The starting design is an antibody Fv set against a largely helical face of an anti-sigma factor antagonist.

Target sequence: MQATMQQDGSKAIIKLSGSFTFEVHREFKQVTNSALERNDITALEIDLGDVDYMDSAALGMLLLLNERSAGRKISLVNCKGTVRSVLDIANFSKIFEIH

Starting design: VH: QVQLVQSGAEVKKPGSSVKVSCKASGGTFSIYSIHWVRQAPGQGLEWIGRINLLFVTTNYNQKFKGRATITADKSTSTAYMELSSLRSEDTAVYYCARDTNPYLFILAYWGQGTLVTVSS VL: QIQLTQSPSSLSASVGDRVTITCSASSSIYEIYWYQQKPGKAPKAWIYYTDYLQSGVPSRFSGSGSGTDYTLTISSLQPEDFATYYCQQQSGYTPTFGGGTKVEIK

Predicted starting complex, target first:
Amino acid sequence: MQATMQQDGSKAIIKLSGSFTFEVHREFKQVTNSALERNDITALEIDLGDVDYMDSAALGMLLLLNERSAGRKISLVNCKGTVRSVLDIANFSKIFEIH
Amino acid sequence: QVQLVQSGAEVKKPGSSVKVSCKASGGTFSIYSIHWVRQAPGQGLEWIGRINLLFVTTNYNQKFKGRATITADKSTSTAYMELSSLRSEDTAVYYCARDTNPYLFILAYWGQGTLVTVSS
Amino acid sequence: QIQLTQSPSSLSASVGDRVTITCSASSSIYEIYWYQQKPGKAPKAWIYYTDYLQSGVPSRFSGSGSGTDYTLTISSLQPEDFATYYCQQQSGYTPTFGGGTKVEIK
């Protein structure tokens, strides 16, 4: 998995590509911590458009990110295929804005 | 705020059963689990099992399979743990706990504990 | 089941000392969790996901580690830190706890 971050105003855009599994949790932890450490960031957008696989630990990592966001809005975007199916089965639309 | 309130202390004879309740209140519980953990006097913590309140699915520590039964009543948000064939070694404080992350099992909320004493 | 071995089992230290508690797993795990327990009380979640402090935990506490070896560190021990600390893992099917480390203030 590759993870990159860029800023658009007060929004951090975190793009993930490849397999989003527990094996990559440290990369995800590092990039999301970078965003959360910025006091000018008020929202996060997680772009899953190039993610081809996601396991249950990835779901846990997204929930953990939401808990640590301290009320910042988190959007999951470009969710399609297997990724969208996993998010739908887990009912993540109750927690995240999903596009 | 999430609160977990457990039933009161119990004194039991060997060979009998005990059923401890754990009522959850506060918060939204759509994807969480109730865990049961015990602590014998002067000893450490031992996980017994869990139940997911939404799906009513259970997982047990194999040490307790066959003796422990964890159930829930969704209408009252109450979980139960029944331990059968009690022995003196089962004397412990029994805790319920709720996770905040069902995939990473962070046990953030704990009940007050229920002392179960097994003596002849 | 993955066994967690804590060391030391107990320690005494002075106010202001740096204290380090170790937790070693019988096989590699993903993350560690730490709980603080005071006598007669339920455990409190203290450090989760190896190095994230639970809300309200003082910044003198820190966690680190990976694979099989994890630590909890108190940079400057305070009297209110008297407690037993337990590590926990959830990478196996059965969650397990370490045996605990009792911290006493001299």
């Amino acid at each position: 998995m590759q993870a990159t971050m860029q800023q658009d105003g007060s929004k951090a855009i975190i793009k993930l590509s490849g397999s989003f599994t527990f094996e990559v949790h440290r990369e995800f932890k590092q990039v999301t911590n970078s965003a959360l450490e910025r006091n000018d960031i008020t929202a996060l957008e997680i772009d899953l458009g190039d993610v081809d696989y996601m396991d249950s630990a990835a779901l846990g990592m997204l929930l953990l990110l939401n808990e640590r966001s301290a009320g910042r809005k988190i959007s999951l975007v470009n969710c399609k295929g297997t990724v969208r199916s996993v998010l739908d089965i887990a009912n993540f639309s109750k927690i995240f804005e999903i596009h | 705020q999430v609160q977990l309130v457990q039933s009161g202390a119990e004194v039991k004879k060997p060979g009998s059963s005990v059923k401890v309740s754990c009522k959850a209140s506060g918060g939204t519980f759509s994807i969480y689990s109730i865990h049961w953990v015990r602590q014998a006097p002067g000893q450490g913590l031992e996980w017994i099992g869990r139940i997911n309140l939404l799906f009513v699915t259970t997982n047990y520590n194999q040490k307790f399979k066959g003796r422990a039964t964890i159930t829930a009543d969704k209408s009252t948000s109450t979980a139960y743990m029944e331990l059968s064939s009690l022995r003196s070694e089962d004397t412990a404080v029994y805790y319920c706990a709720r996770d905040t992350n069902p995939y990473l099992f962070i046990l953030a909320y704990w009940g007050q504990g229920t002392l179960v004493t097994v003596s002849s | 089941q993955i066994q967690l071995t804590q060391s030391p089992s107990s320690l005494s230290a002075s106010v202001g000392d740096r204290v380090t508690i170790t937790c070693s797993a019988s096989s590699s795990i993903y993350e560690i969790y730490w709980y603080q327990q005071k006598p007669g009380k339920a455990p409190k979640a203290w450090i989760y996901y190896t190095d994230y402090l639970q809300s309200g935990v003082p910044s003198r506490f820190s966690g680190s580690g990976s694979g099989t070896d994890y630590t909890l560190t108190i940079s400057s021990l305070q009297p209110e830190d008297f407690a037993t600390y337990y590590c926990q893992q959830q990478s196996g099917y059965t969650p397990t706890f370490g045996g605990g480390t009792k911290v006493e203030i001299k």

Binder residues carry the prefix VH or VL and are numbered sequentially along each chain; residues without a prefix belong to the target. CDR-H3 lies along the helix bearing G60, L63 and L64, while CDR-L1 and CDR-L2 reach F22, H25 and K29. All structures and outcomes here are computed predictions, untested by experiment.

## Variant 1

Q: VH N101 hydrogen-bonds to the G60 backbone, VH Y103 covers S56, L59, G60, L63 and F92, and VL D51 forms a salt bridge with K29. What follows from VH N101H/Y103S with VL D51P?

A: The variant ranks better and becomes the current lead. In a shifted pose, VH H101 lies against G60, L63 and L64 and hydrogen-bonds to E67, VH S103 bonds to S56, and VL P51 has no steady contact. A smaller side chain may let CDR-H3 settle differently, though no single substitution can take the credit.

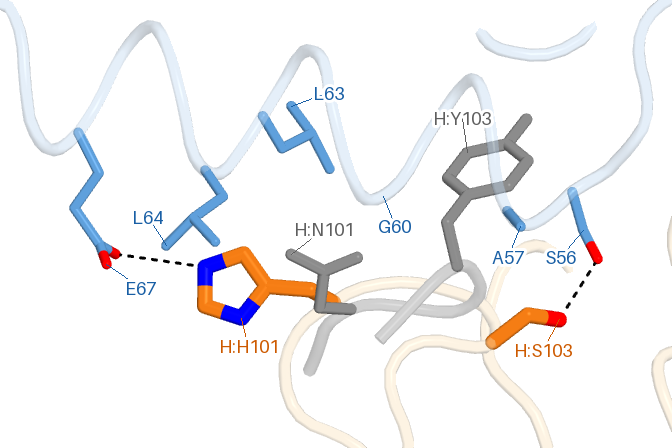
VH N101H/Y103S near S56, G60 and E67, with the old binder laid onto the new pose, old side chains gray, new ones orange and target residues blue. Only one of the repeated predictions is pictured each time, with dashes for its possible hydrogen bonds; only those that persist from model to model count as bonds in the text.

## Variant 2

Q: VL Y30 rests on R26, VL Y48 grazes L64 and E67, and VL Y49 hydrogen-bonds to H25 while touching K29 and L64. How does VL Y30K/Y48F/Y49I fare?

A: It is far inferior by the score, and its placement is uncertain. Lost aromatic packing, or a lysine beside positively charged R26, could be responsible.

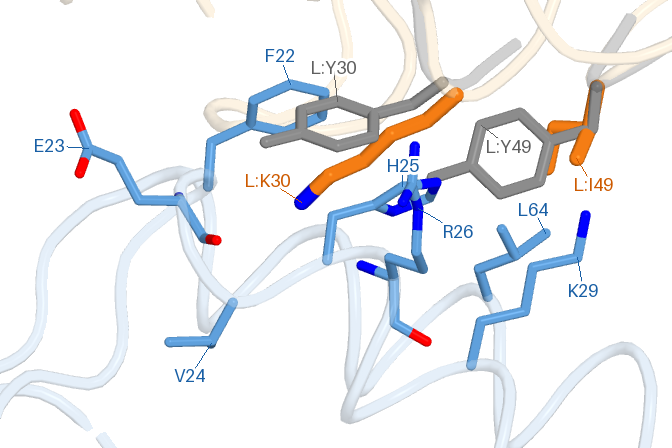
VL Y30K/Y49I laid onto the earlier pose, near H25, R26, K29 and L64.

## Variant 3

Q: VH N52 only brushes S56. What does VH N52D do?

A: The calculation favors it, making it the current lead. VH D52 hydrogen-bonds to S56, plausibly because a carboxylate is a stronger acceptor than an amide of similar size.

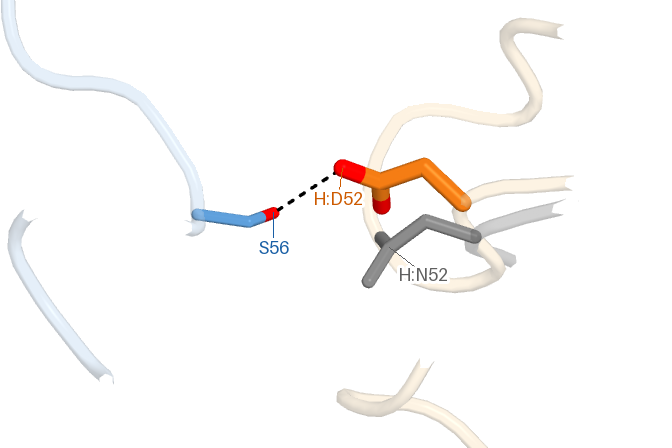
VH N52D beside S56.

## Variant 4

Q: VH I31 touches A90, VH D52 bonds to S56, and VL E31 meets H25 and pairs with K29. What about VH I31V/D52S with VL E31Q?

A: Predicted binding is far weaker, with no reliable pose. Removing both carboxylates may cost the design its polar anchors.

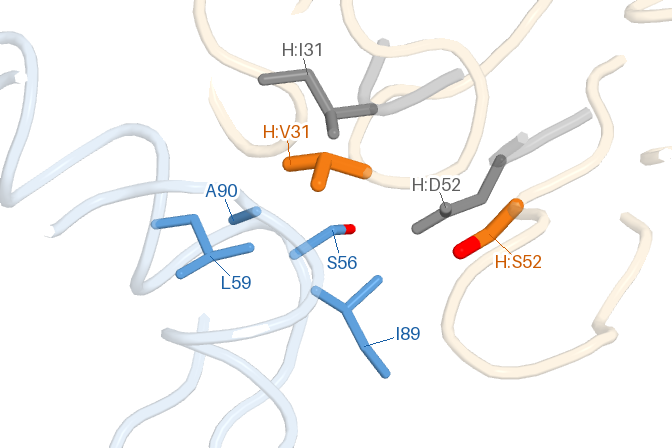
VH I31V/D52S near S56, I89 and A90.

## Variant 5

Q: VH H101 lines the helix and bonds to E67, VH S103 sits against S56 and A57, and VL Y49 touches H25 and L64. Where does VH H101K/S103H with VL Y49S rank?

A: It ranks far worse and cannot be placed with confidence. Lysine could in principle pair with E67, but crowding at VH 103 or the loss of rings at the other positions may outweigh that.

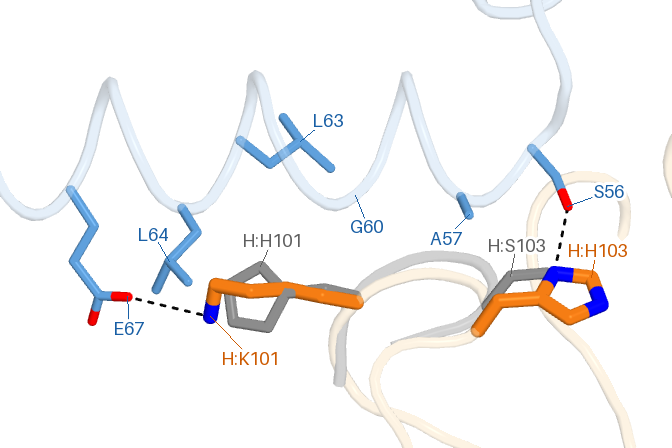
VH H101K/S103H near S56, A57 and E67.

## Variant 6

Q: VL Y30 contacts F22, H25 and R26, and its backbone bonds to R26. What happens when VL Y30F removes its hydroxyl?

A: The variant greatly underperforms in silico. The pose shifts: VL F30 meets R26, K29 and Q30, VH R50 pairs with D55, and VH contacts with I89 and A90 disappear. This rearrangement may matter more than the hydroxyl itself.

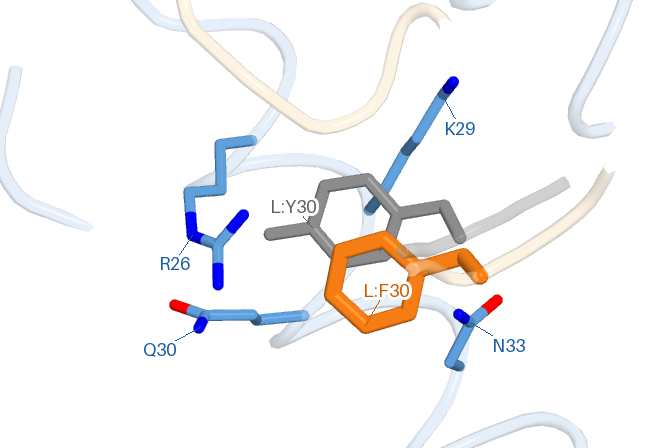
VL Y30F near R26, K29 and Q30, with the old binder laid onto the new pose.

## Variant 7

Q: VH I31 touches A90, VH S103 meets S56 and A57, and VH L104 nestles among F22, G60, M61 and L64. What comes of VH I31F/S103W/L104K?

A: The calculation strongly disfavors it and finds no dependable pose. A charge in a hydrophobic patch is a likely cost, and the larger rings may also clash.

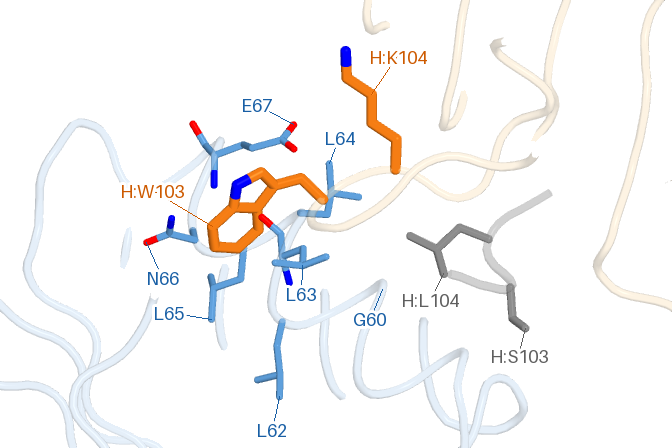
VH S103W/L104K laid onto the earlier pose, near G60, L63 and L64.

## Variant 8

Q: VL E31 leans on H25 and forms a salt bridge with K29. Does shortening it through VL E31D matter?

A: Predicted binding is stronger, and this becomes the current lead. VL D31 keeps the bridge and adds a hydrogen bond to H25, while VL Y52 gains one to N33. The shorter acid may draw VL into a closer fit.

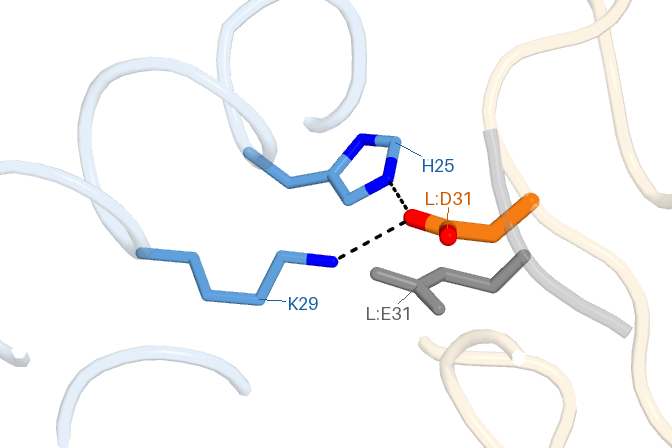
VL E31D beside H25 and K29.

## Variant 9

Q: VH P102 fits against S56, L59, G60 and L63, VH S103 against S56 and A57, and VL Y49 against H25, K29 and L64. How does VH P102V/S103H with VL Y49R compare?

A: It ranks far worse, and no convincing pose emerges. Proline may be holding the loop in shape, histidine may crowd the helix, and arginine could repel K29.

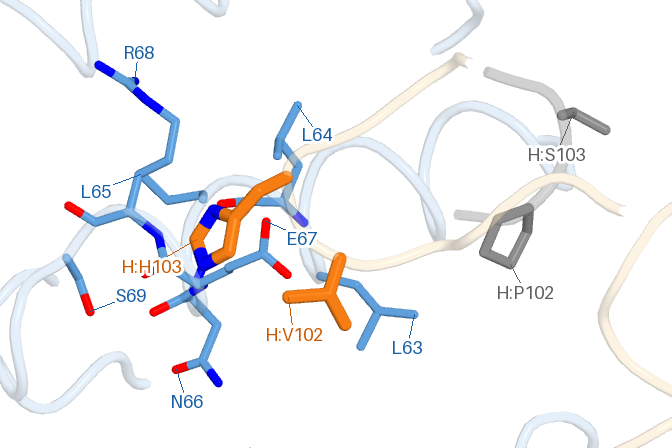
VH P102V/S103H laid onto the earlier pose, near L63, L64 and E67.

## Variant 10

Q: VL Y30 touches H25, VL D31 engages H25 and K29, and VL P95 has no lasting target contact. What is the effect of VL Y30F/D31E/P95S?

A: It is superior by the score, and all three substitutions enter the current lead. VL F30 spreads over H25, R26 and K29, VL E31 retains the salt bridge, and VL S95 stays off the target. Only VL P95S separates this sequence from variant 6, suggesting an indirect benefit, perhaps through the shape of CDR-L3.

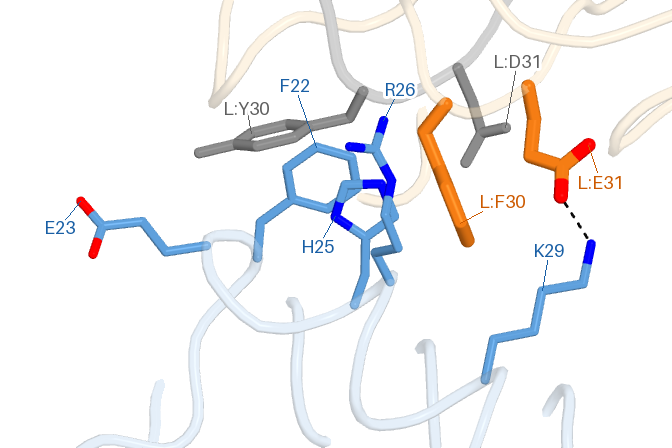
VL Y30F/D31E near H25, R26 and K29.

## Variant 11

Q: VL E31 pairs with K29. What if VL E31N puts a neutral amide there?

A: Predicted binding is far weaker, and the pose becomes uncertain. Since similarly sized aspartate serves in an earlier lead, the missing charge is the likely cause.

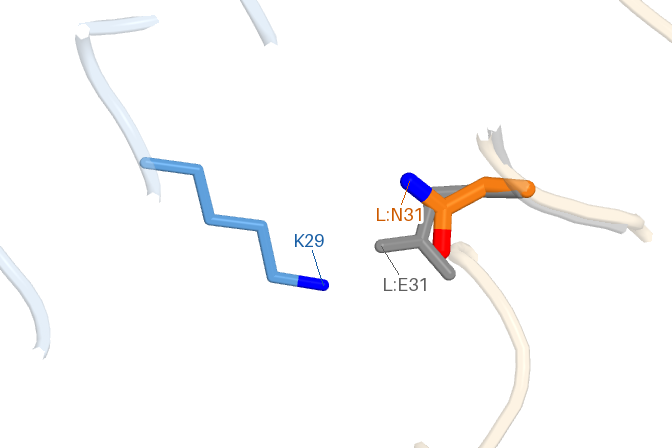
VL E31N laid onto the earlier pose, beside K29.

## Variant 12

Q: VL F30 lies across H25, R26 and K29. How does the polar substitution VL F30Q fare?

A: It ranks about the same, so the current lead stays. VL Q30 hydrogen-bonds to H25 and touches R26, perhaps offsetting the lost ring.

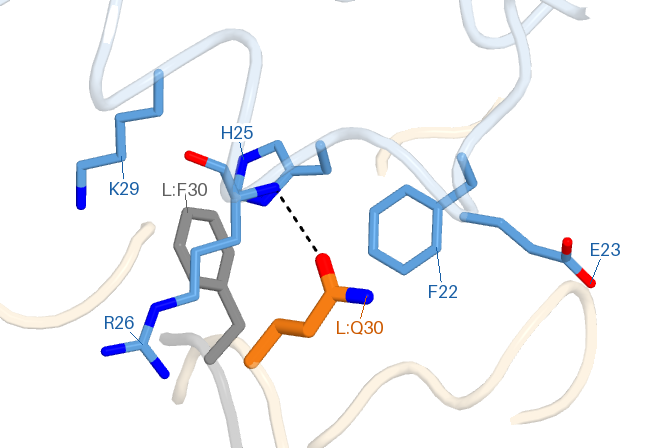
VL F30Q near H25, R26 and K29.

## Variant 13

Q: VH F55 covers D55 and S56, VL Y49 touches L64, and VL Y93 meets A57 and bonds to D55 and the F22 backbone. What does VH F55S with VL Y49R/Y93V bring?

A: The result is far inferior by the score. In an altered pose, VH S55 meets Y53 and D55, VL V93 meets E23, and VL R49 pairs with E67, which loses its bond to VH H101. VH D52 also approaches the like-charged D55. These costs probably exceed the value of the new salt bridge.

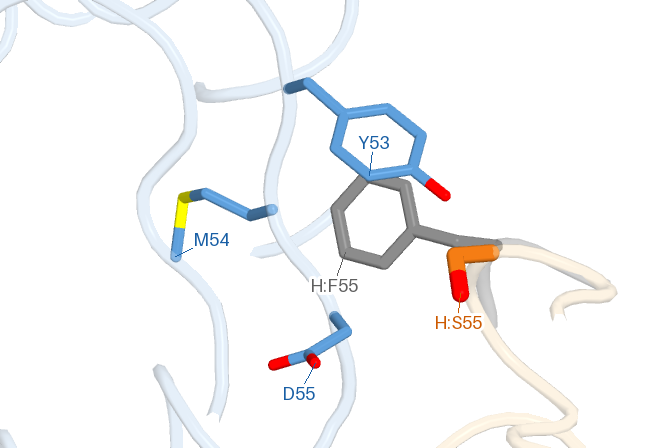
VH F55S near Y53, M54 and D55, with the old binder laid onto the new pose.

## Variant 14

Q: VL E31 pairs with K29, VL Y49 rests on L64, and VL G92 skims F22. Where does VL E31T/Y49I/G92E land?

A: It underperforms by a wide margin in silico, without a trustworthy pose. Given variant 11, losing the acid at VL 31 could suffice, although the other substitutions may contribute.

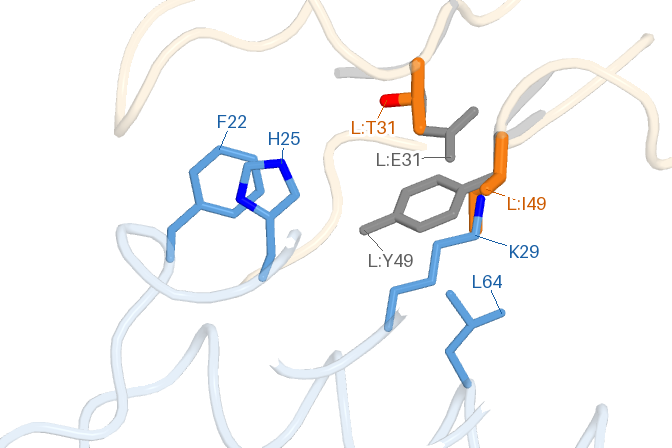
VL E31T/Y49I laid onto the earlier pose, near H25, K29 and L64.

## Variant 15

Q: VL Q90 sits against F22. What does the more hydrophobic VL Q90L do?

A: The calculation disfavors it. VL L90 still touches F22, so the contacts leave the difference unexplained.

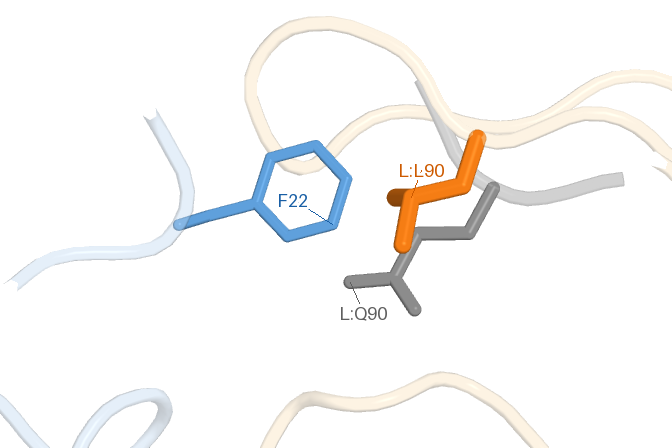
VL Q90L beside F22.

## Variant 16

Q: VL F30 presents its ring to H25, R26 and K29. What changes with the aliphatic VL F30L?

A: Predicted binding is essentially unchanged, and the current lead stands. VL L30 still reaches H25 and R26, which appears to be enough.

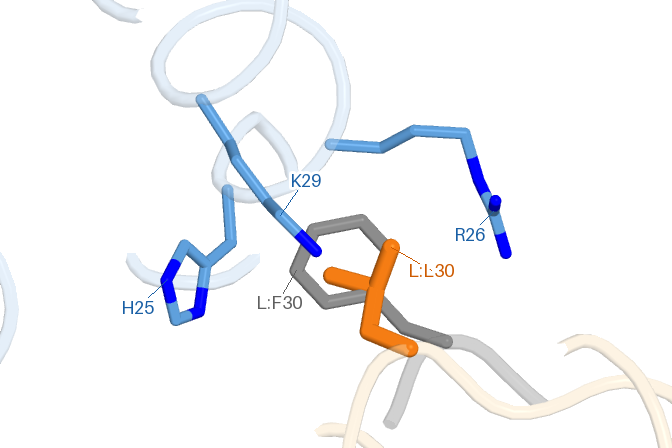
VL F30L near H25, R26 and K29.

## Variant 17

Q: VL Y93 lies against F22 and A57 and hydrogen-bonds to D55 and the F22 backbone. How does VL Y93S, which keeps a hydroxyl, compare?

A: It ranks worse. VL S93 makes no stable target contact, presumably because serine lacks both the reach and the packing surface of tyrosine.

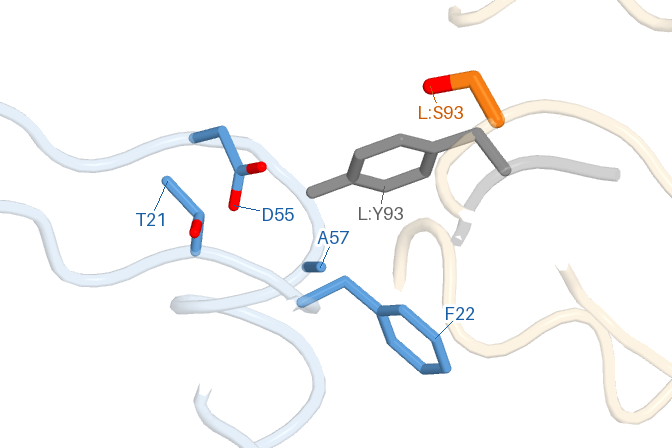
VL Y93S near F22, D55 and A57.

## Variant 18

Q: VL F30 contacts H25, R26 and K29. What happens when VL F30Y restores the starting residue?

A: The two are about level by the score, and the current lead is retained. VL Y30 touches only R26. The same pair of residues differs sharply in variant 6, where VL P95 is present, so the preference seems to depend on the surrounding sequence.

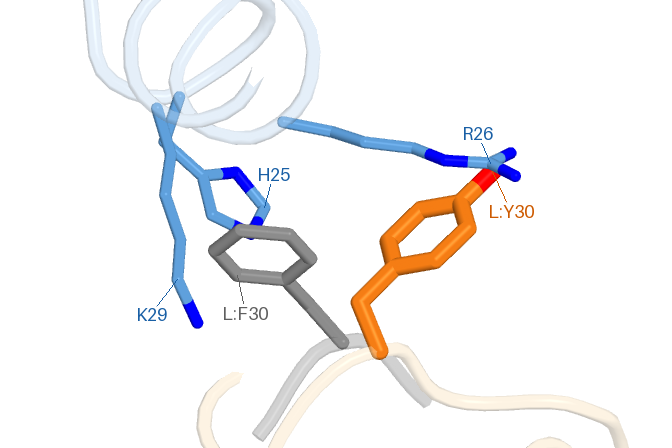
VL F30Y near H25, R26 and K29.

## What this target wants

The best design overall is variant 10, which ranks far better than the start and has a confidently predicted interface. It carries VH N52D/N101H/Y103S and VL Y30F/D51P/P95S.

Final design: VH: QVQLVQSGAEVKKPGSSVKVSCKASGGTFSIYSIHWVRQAPGQGLEWIGRIDLLFVTTNYNQKFKGRATITADKSTSTAYMELSSLRSEDTAVYYCARDTHPSLFILAYWGQGTLVTVSS VL: QIQLTQSPSSLSASVGDRVTITCSASSSIFEIYWYQQKPGKAPKAWIYYTPYLQSGVPSRFSGSGSGTDYTLTISSLQPEDFATYYCQQQSGYTSTFGGGTKVEIK

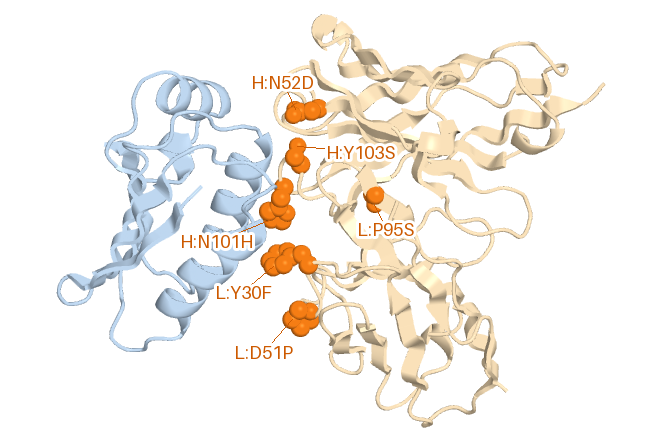
The whole final complex, with the target pale blue, the binder pale orange and side chains that differ from the start as orange spheres.

The predictions favor a CDR-H3 fitted closely to the helix around G60: VH H101 reaching E67, compact VH P102 and VH S103 near S56, and hydrophobic VH L104 among F22, M61 and L64. These positions change only alongside others, so their individual needs are inferred.

Around that core, single substitutions support an acid at VH 52 for S56, an acid at VL 31 for K29, tyrosine at VL 93 spanning F22 and D55, and glutamine over leucine at VL 90. With VL S95 present, VL 30 accepts phenylalanine, tyrosine, leucine or glutamine about equally.

The calculation disfavors neutralizing VL 31 or shrinking VL Y93. It also disfavors every tested combination that puts bulk at VH 103, places lysine in CDR-H3 or replaces VL Y49, the ring that rests on L64.